Nanobody mutants against collagen alpha-1(XIV) chain-like protein

Target, collagen alpha-1(XIV) chain-like from Euteleosteomorpha (possibly one domain of it): MLSTEQIRWCLWAPLVLLALVSSFPSKAQGQVPAPRRLRFKVLSPSKLLASWKEPKGDFDSYLFLYNSIPGGQQREIIVSKSDTKVLITDYNPSKDYTVNVIAVSGSEQSRPLQGRHKG

Starting nanobody, numbered sequentially along the chain: QVKLEESGGGLVQAGRSLRLSCAASEHDYIILSMGWFRQAPGKERESVAVIRSFRGSTSYADSVKGRFTISRDNAKKTLYLQMNSLKPEDTAVYYCAAGRNLYGPFDSWGQGTQVTVSS

Co-folded model of the target and the binder:
């Protein structure tokens, strides 16, 4: 088993040659690993803490996006690779929030880690 | 599939300025890039200017650098193109576009607004 989880196809193939070819995936390059396990904690009537787990693999920083529902506007925060939390200080407890966390590397991005917090 | 509506086009003398606006509908999509494209009669549609969420980075076609400025107002859900020192060569239909990737293809397009620059 290779150390990367991107190479999950274990080599059970009945044909040795085909199994060896299947062992060399080409899809891991150029993809940025996504953040994991988005969580929310209300700290006060005006403050909502969002936190996540760091991606498994290399990346440069995060883009943190949030929007309050209904009628909210997309807000954007750039987050250092060393941080895994954002404090939303314009929190309104009567609104729901949609959050997306995206890991960025150069001109590439991960799939969004999306979550919703019901107020 | 955000709806985009351009405005601000018209007839203008060379050397003058116009500001184009693009209103985005209410949506629950994340928008990570927006841009202005143009198509002159008999020509291919070309990129004019792009603005991206990460770092607010902008890029411009060489032919418009220093004359055109792209900007975005998230509170108003509006994209702008300030076009200064207009030339007859800038005559085209201008299209607003939005995408869900920082650097990927655009997947929502406006109907276009005509800009005509007279000599």
């Amino acid at each position: 088993m290779l150390s990367t989880e991107q190479i999950r196809w274990c080599l059970w193939a009945p044909l040795v040659l085909l199994a060896l070819v299947s062992s060399f995936p080409s899809k891991a390059q150029g993809q940025v690993p996504a953040p994991r396990r988005l969580r929310f904690k209300v700290l006060s009537p005006s403050k909502l803490l969002a936190s996540w787990k760091e991606p498994k693999g290399d990346f440069d920083s995060y883009l943190f996006l949030y929007n309050s529902i209904p009628g909210g506007q997309q807000r954007e925060i750039i987050v250092s690779k060393s941080d895994t939390k954002v404090l939303i200080t314009d929190y309104n407890p009567s609104k729901d929030y949609t959050v997306n966390v995206i890991a960025v590397s150069g001109s590439e991005q991960s799939r969004p880690l999306q979550g919703r917090h019901k107020g | 599939q955000v709806k985009l509506e351009e405005s601000g086009g018209g007839l203008v003398q060379a050397g003058r300025s116009l500001r184009l606006s693009c209103a985005a509908s209410e949506h629950d999509y994340i928008i990570l890039s927006m841009g202005w494209f143009r198509q002159a009669p008999g020509k291919e549609r070309e990129s004019v200017a792009v603005i991206r969420s990460f770092r607010g980075s902008t890029s411009y076609a060489d032919s418009v650098k220093g004359r055109f400025t792209i900007s975005r107002d998230n509170a108003k859900k509006t994209l702008y193109l300030q076009m200064n020192s207009l030339k007859p060569e800038d005559t085209a239909v201008y299209y607003c576009a939005a995408g869900r990737n920082l650097y990927g293809p655009f997947d929502s397009w406006g109907q276009g607004t005509q800009v005509t620059v007279s000599s």

All structures and effects on binding described here are computed predictions, not measurements.

Mutant 1. The I30→F, S53→K variant will presumably bind far more weakly than the starting design. Originally, I30 in CDR1 rests against target L65, N100 and P112, and S53 in CDR2 hydrogen-bonds to target E76. The mutant has no reliable pose. Lysine could in principle pair with glutamate, but either larger side chain may crowd its site.

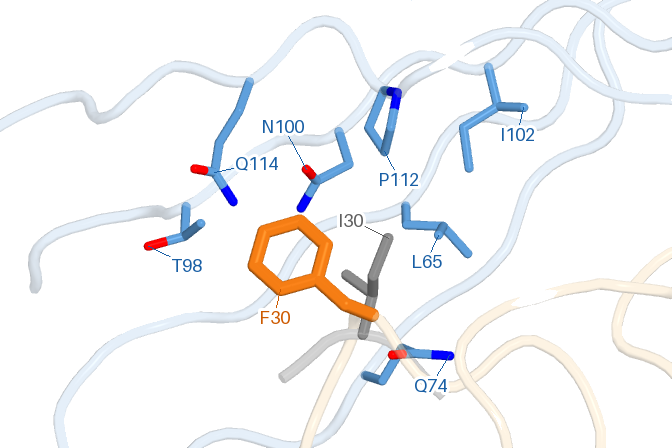
I30→F near target L65, N100 and P112, with the old side chain gray, the new one orange and target residues blue. Each close-up shows one of several predicted models, with close polar atoms joined by dashes; the text follows the consensus of the predictions, so the two can differ.

Mutant 2. L102→Y in CDR3 likely gives a poorer binder than the current lead, still the starting design. Leucine lies against target Q109 and hydrogen-bonds to it through the backbone. With tyrosine, the binder cannot be placed with confidence, suggesting that the ring fits poorly here.

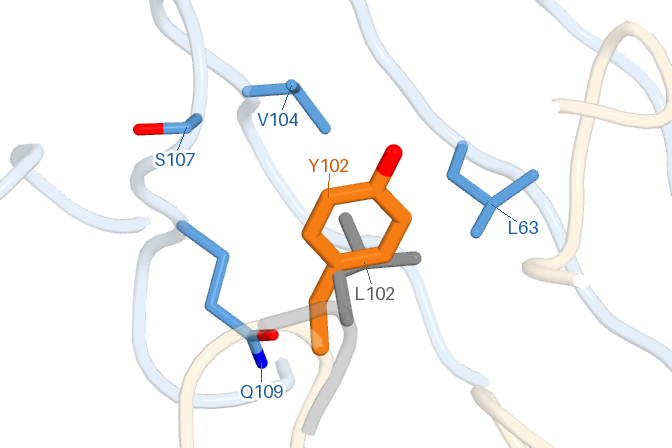
L102→Y near target L63, V104 and Q109.

Mutant 3. Consider I31→L, S53→F and F54→R, which together are predicted to worsen binding greatly. In the current lead, I31 makes a backbone hydrogen bond to target Q74, and F54 covers target I78 and V104. No dependable complex emerges. Removing the hydroxyl that bonds to target E76 and putting a charge on a hydrophobic patch are both plausible causes.

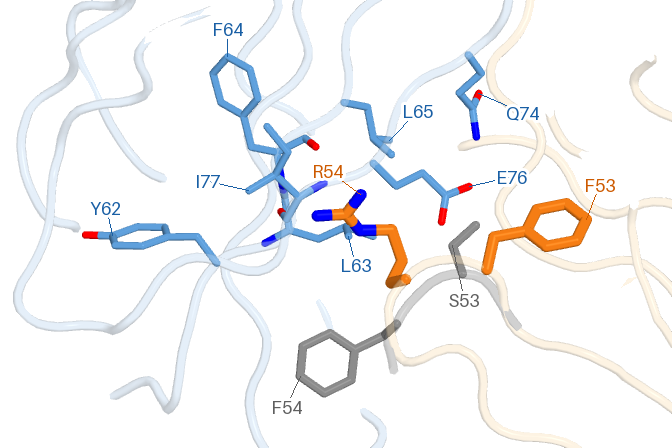
S53→F and F54→R near target L63, L65, Q74 and E76.

Mutant 4. Combining I31→A, F54→W and Y103→F seems to hurt predicted binding badly. The original residues contact target Q74, I78/V104 and S107, respectively, whereas the mutant's placement is uncertain. Even these modest changes in chemistry alter shape in all three CDRs, and none can be singled out.

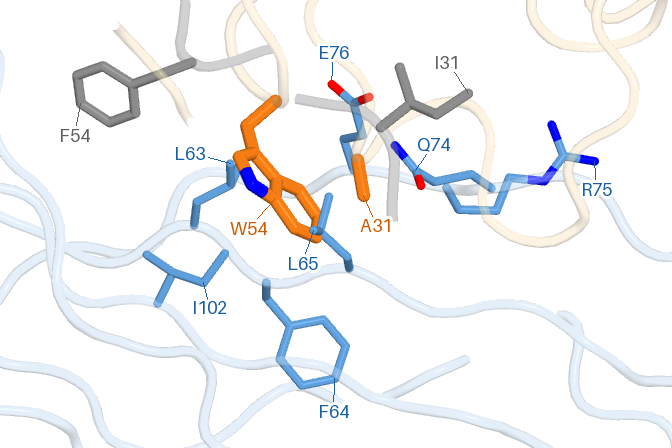
I31→A and F54→W near target L63, L65, Q74 and E76.

Mutant 5. Per the model, Y103→S in CDR3 probably leaves affinity about the same. Tyrosine's packing against target S107 gives way to a hydrogen bond with that residue's backbone. Elsewhere, binder D28 gains a salt bridge to target R116, while binder R55 leaves target I78. These changes may offset one another, and the edit is not kept.

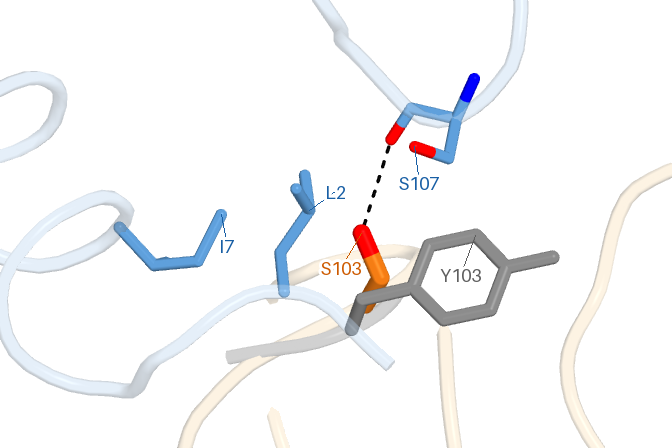
Y103→S with target L2, I7 and S107.

Mutant 6. The L102→Q variant will presumably bind much more weakly than the current lead. Leucine's contacts with target Q109 give way to an unreliable pose. Glutamine retains the backbone groups needed for the hydrogen bond, so this result and mutant 2 suggest a preference for a compact hydrophobic side chain.

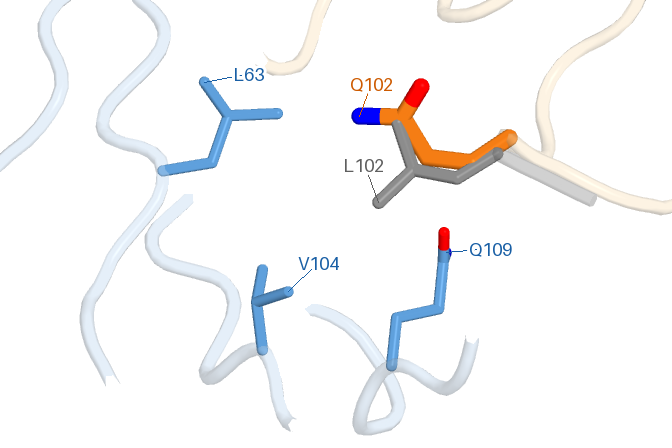
L102→Q near target L63, V104 and Q109.

Mutant 7. F106→Y in CDR3 likely makes a better binder than the current lead. Neither ring touches the target consistently, but binder S53 gains a hydrogen bond to target Q74 and packs against target E76. Any effect of the added hydroxyl appears indirect, perhaps through loop conformation. This mutant becomes the current lead.

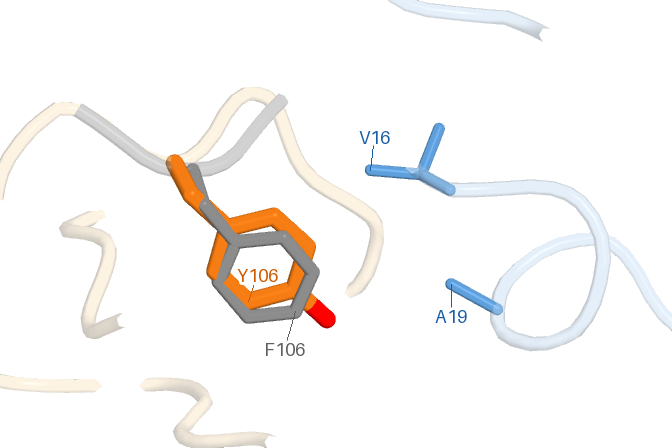
F106→Y with target V16 and A19.

Mutant 8. Consider D28→L in CDR1, which is expected to weaken binding sharply. Aspartate has no persistent target contact in the current lead. Leucine reaches target I69, but the binder shifts and its S53 no longer packs against target E76. The new hydrophobic contact may come at the expense of a better overall fit.

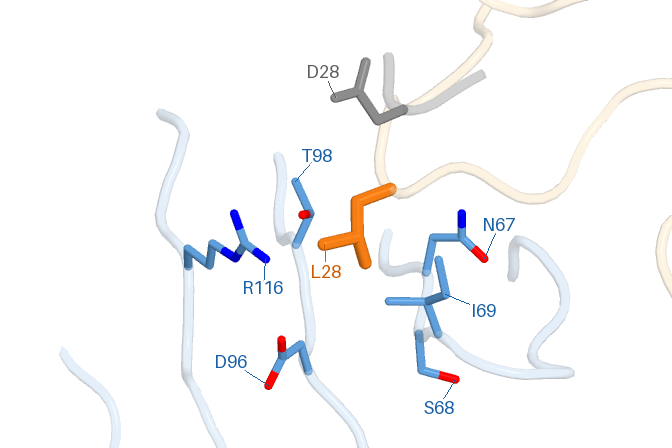
D28→L near target N67, I69 and R116.

Mutant 9. The Y103→W change seems to help predicted binding. Tyrosine lies against target S107, whereas tryptophan, in a shifted pose, covers both S107 and E108. The broader ring presumably offers more surface to this target loop. The edit joins F106→Y in the current lead.

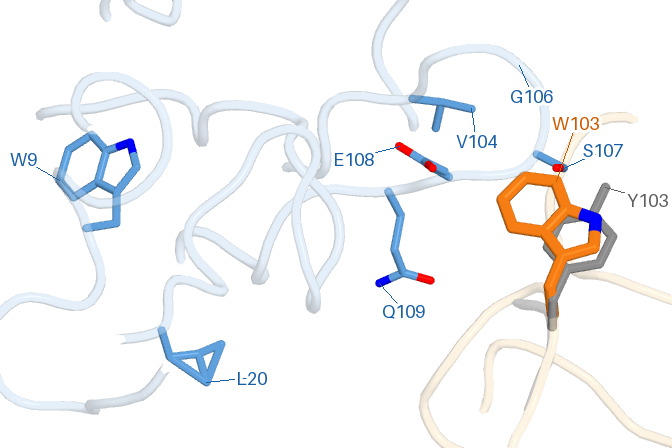
Y103→W near target V104, S107, E108 and Q109.

Mutant 10. Per the model, I31→V, L32→Q and S53→R together probably lower affinity substantially. In the current lead, I31 bonds to target Q74, L32 in CDR1 sits on target L65 and I102, and S53 engages target E76. The mutant has no convincing pose. Glutamine may suit the hydrophobic surface poorly, and arginine may be too long for serine's place.

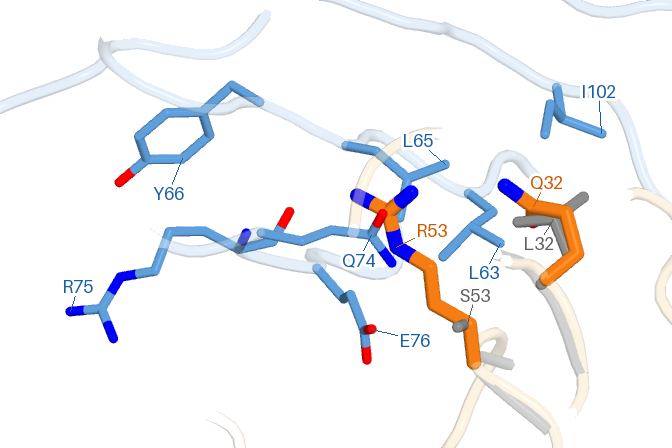
L32→Q and S53→R near target L65, E76 and I102.

Mutant 11. The S53→M, L102→Y, W103→R variant will presumably bind far less well than the current lead. It replaces the residues contacting target E76, L63/Q109 and S107/E108, respectively, and cannot be positioned reliably. L102→Y is unfavorable alone in mutant 2 and may contribute, but the other edits also remove a hydrogen-bonding hydroxyl and a broad ring.

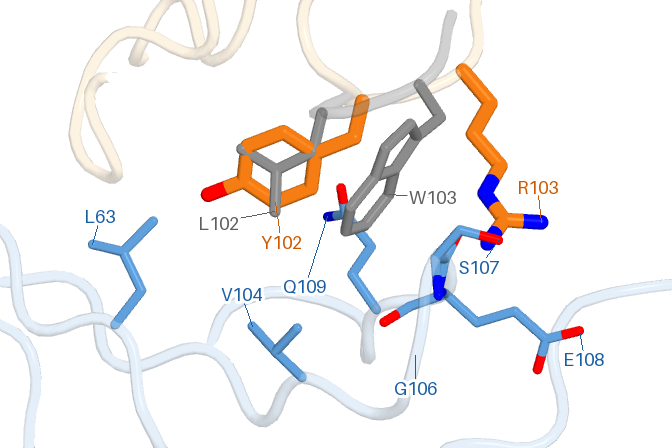
L102→Y and W103→R near target L63, S107, E108 and Q109.

Mutant 12. N101→R with L102→I, both in CDR3, likely yields a better binder than the current lead. Asparagine only grazes target Q109, while the longer arginine packs against it. Isoleucine preserves leucine's contacts with target L63 and Q109, including the backbone hydrogen bond. The added packing may explain the gain, though neither edit is tested alone. Both are carried forward.

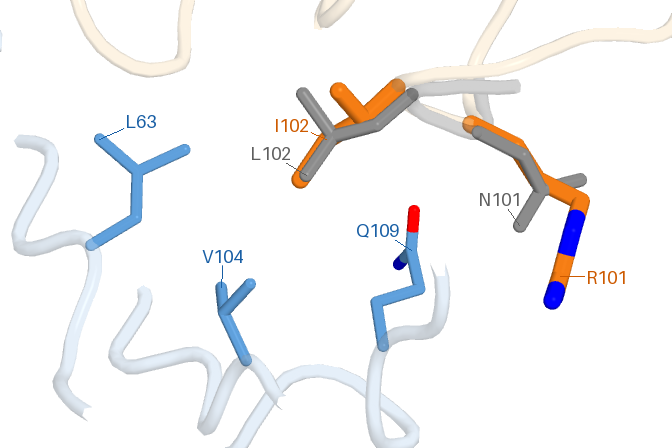
N101→R and L102→I near target L63, V104 and Q109.

Mutant 13. Consider D28→S with L32→R, a pair predicted to worsen binding markedly. D28 has no stable target contact, whereas L32 rests on target L65 and I102. The mutant's pose is unresolved. Placing a charge against these aliphatic residues is a plausible cost, but mutant 8 shows that binder position 28 can also matter.

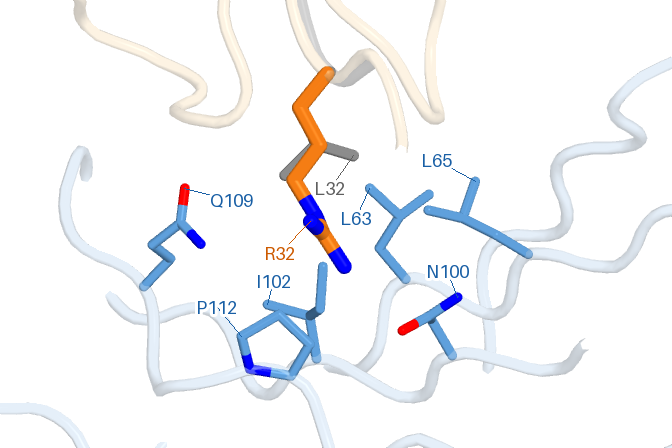
L32→R near target L63, L65 and I102.

Mutant 14. Pairing F54→M with I102→L seems to hurt predicted binding severely. Phenylalanine packs against target L63, I78 and V104, while methionine merely brushes L63, E76 and I78. The restored leucine makes the same contacts as isoleucine. Loss of the flat aromatic surface is therefore the likelier explanation, although it is not isolated.

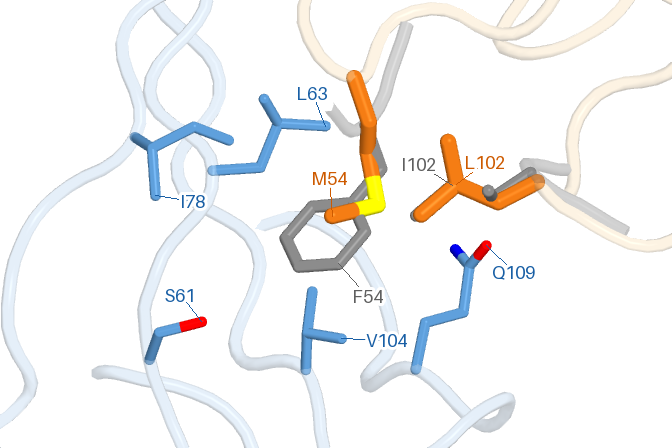
F54→M and I102→L near target L63, I78, V104 and Q109.

Mutant 15. Per the model, I30→L, R52→N and R100→N together probably boost affinity. In the current lead, I30 touches only target N100; leucine also reaches target L65 and P112, recovering the starting design's contacts. Position 52 in CDR2 makes no lasting contact either way, and the new binder N100 in CDR3 just skims target Q109. Binder F54 loses its contact with target L63. Either improved packing or removal of two positive charges could contribute. All three edits enter the current lead.

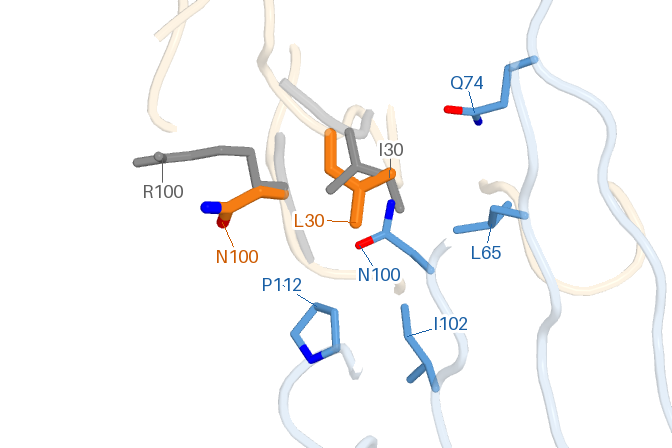
I30→L and R100→N with target L65, N100, I102 and P112.

Mutant 16. The E26→D variant will presumably bind on par with the current lead. This CDR1 edit shortens an acidic side chain while keeping its charge, and neither version contacts the target consistently. It is not kept.

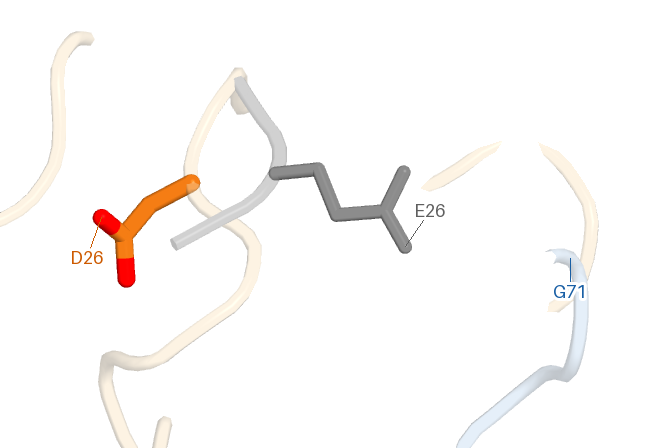
E26→D with target G71.

The best design overall is mutant 15, carrying I30→L, R52→N, R100→N, N101→R, L102→I, Y103→W and F106→Y. It has a confidently modelled interface and is predicted to bind far better than the starting design.

Final sequence: QVKLEESGGGLVQAGRSLRLSCAASEHDYLILSMGWFRQAPGKERESVAVINSFRGSTSYADSVKGRFTISRDNAKKTLYLQMNSLKPEDTAVYYCAAGNRIWGPYDSWGQGTQVTVSS

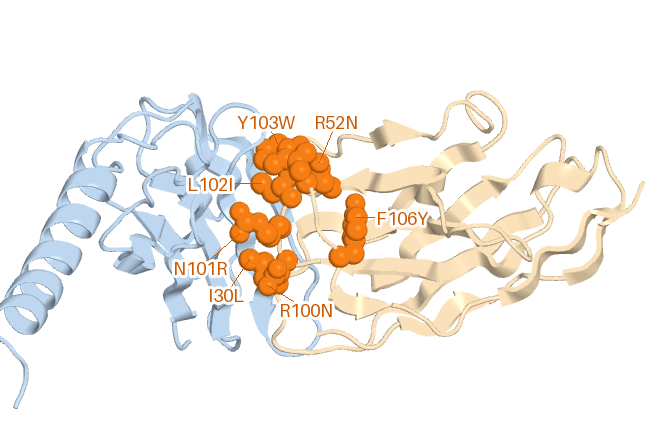
The whole final complex, with the target pale blue, the binder pale orange and side chains that differ from the start as orange spheres.

Against this target, the predictions favor hydrophobic coverage of the strand residues L63, L65, I78, I102 and V104. The binder supplies this with aliphatic side chains at 30, 32 and 102 and phenylalanine at 54, assisted by R55. The target's S107–Q109 loop is best matched by tryptophan at binder 103, with R101 and the backbone of 102 engaging target Q109. Tyrosine at binder 106 is favored despite lacking steady contact.

The polar contacts persist from start to finish. Target E76 pairs with binder S53 and framework R72, and target Q74 with binder I31 and framework N74, while binder A75 meets target Q73.

The predictions disfavor tyrosine or glutamine at binder 102 and leucine at 28. They also caution against enlarging S53, making L32 polar or charged, and replacing F54, although that evidence comes only from mutants with several edits.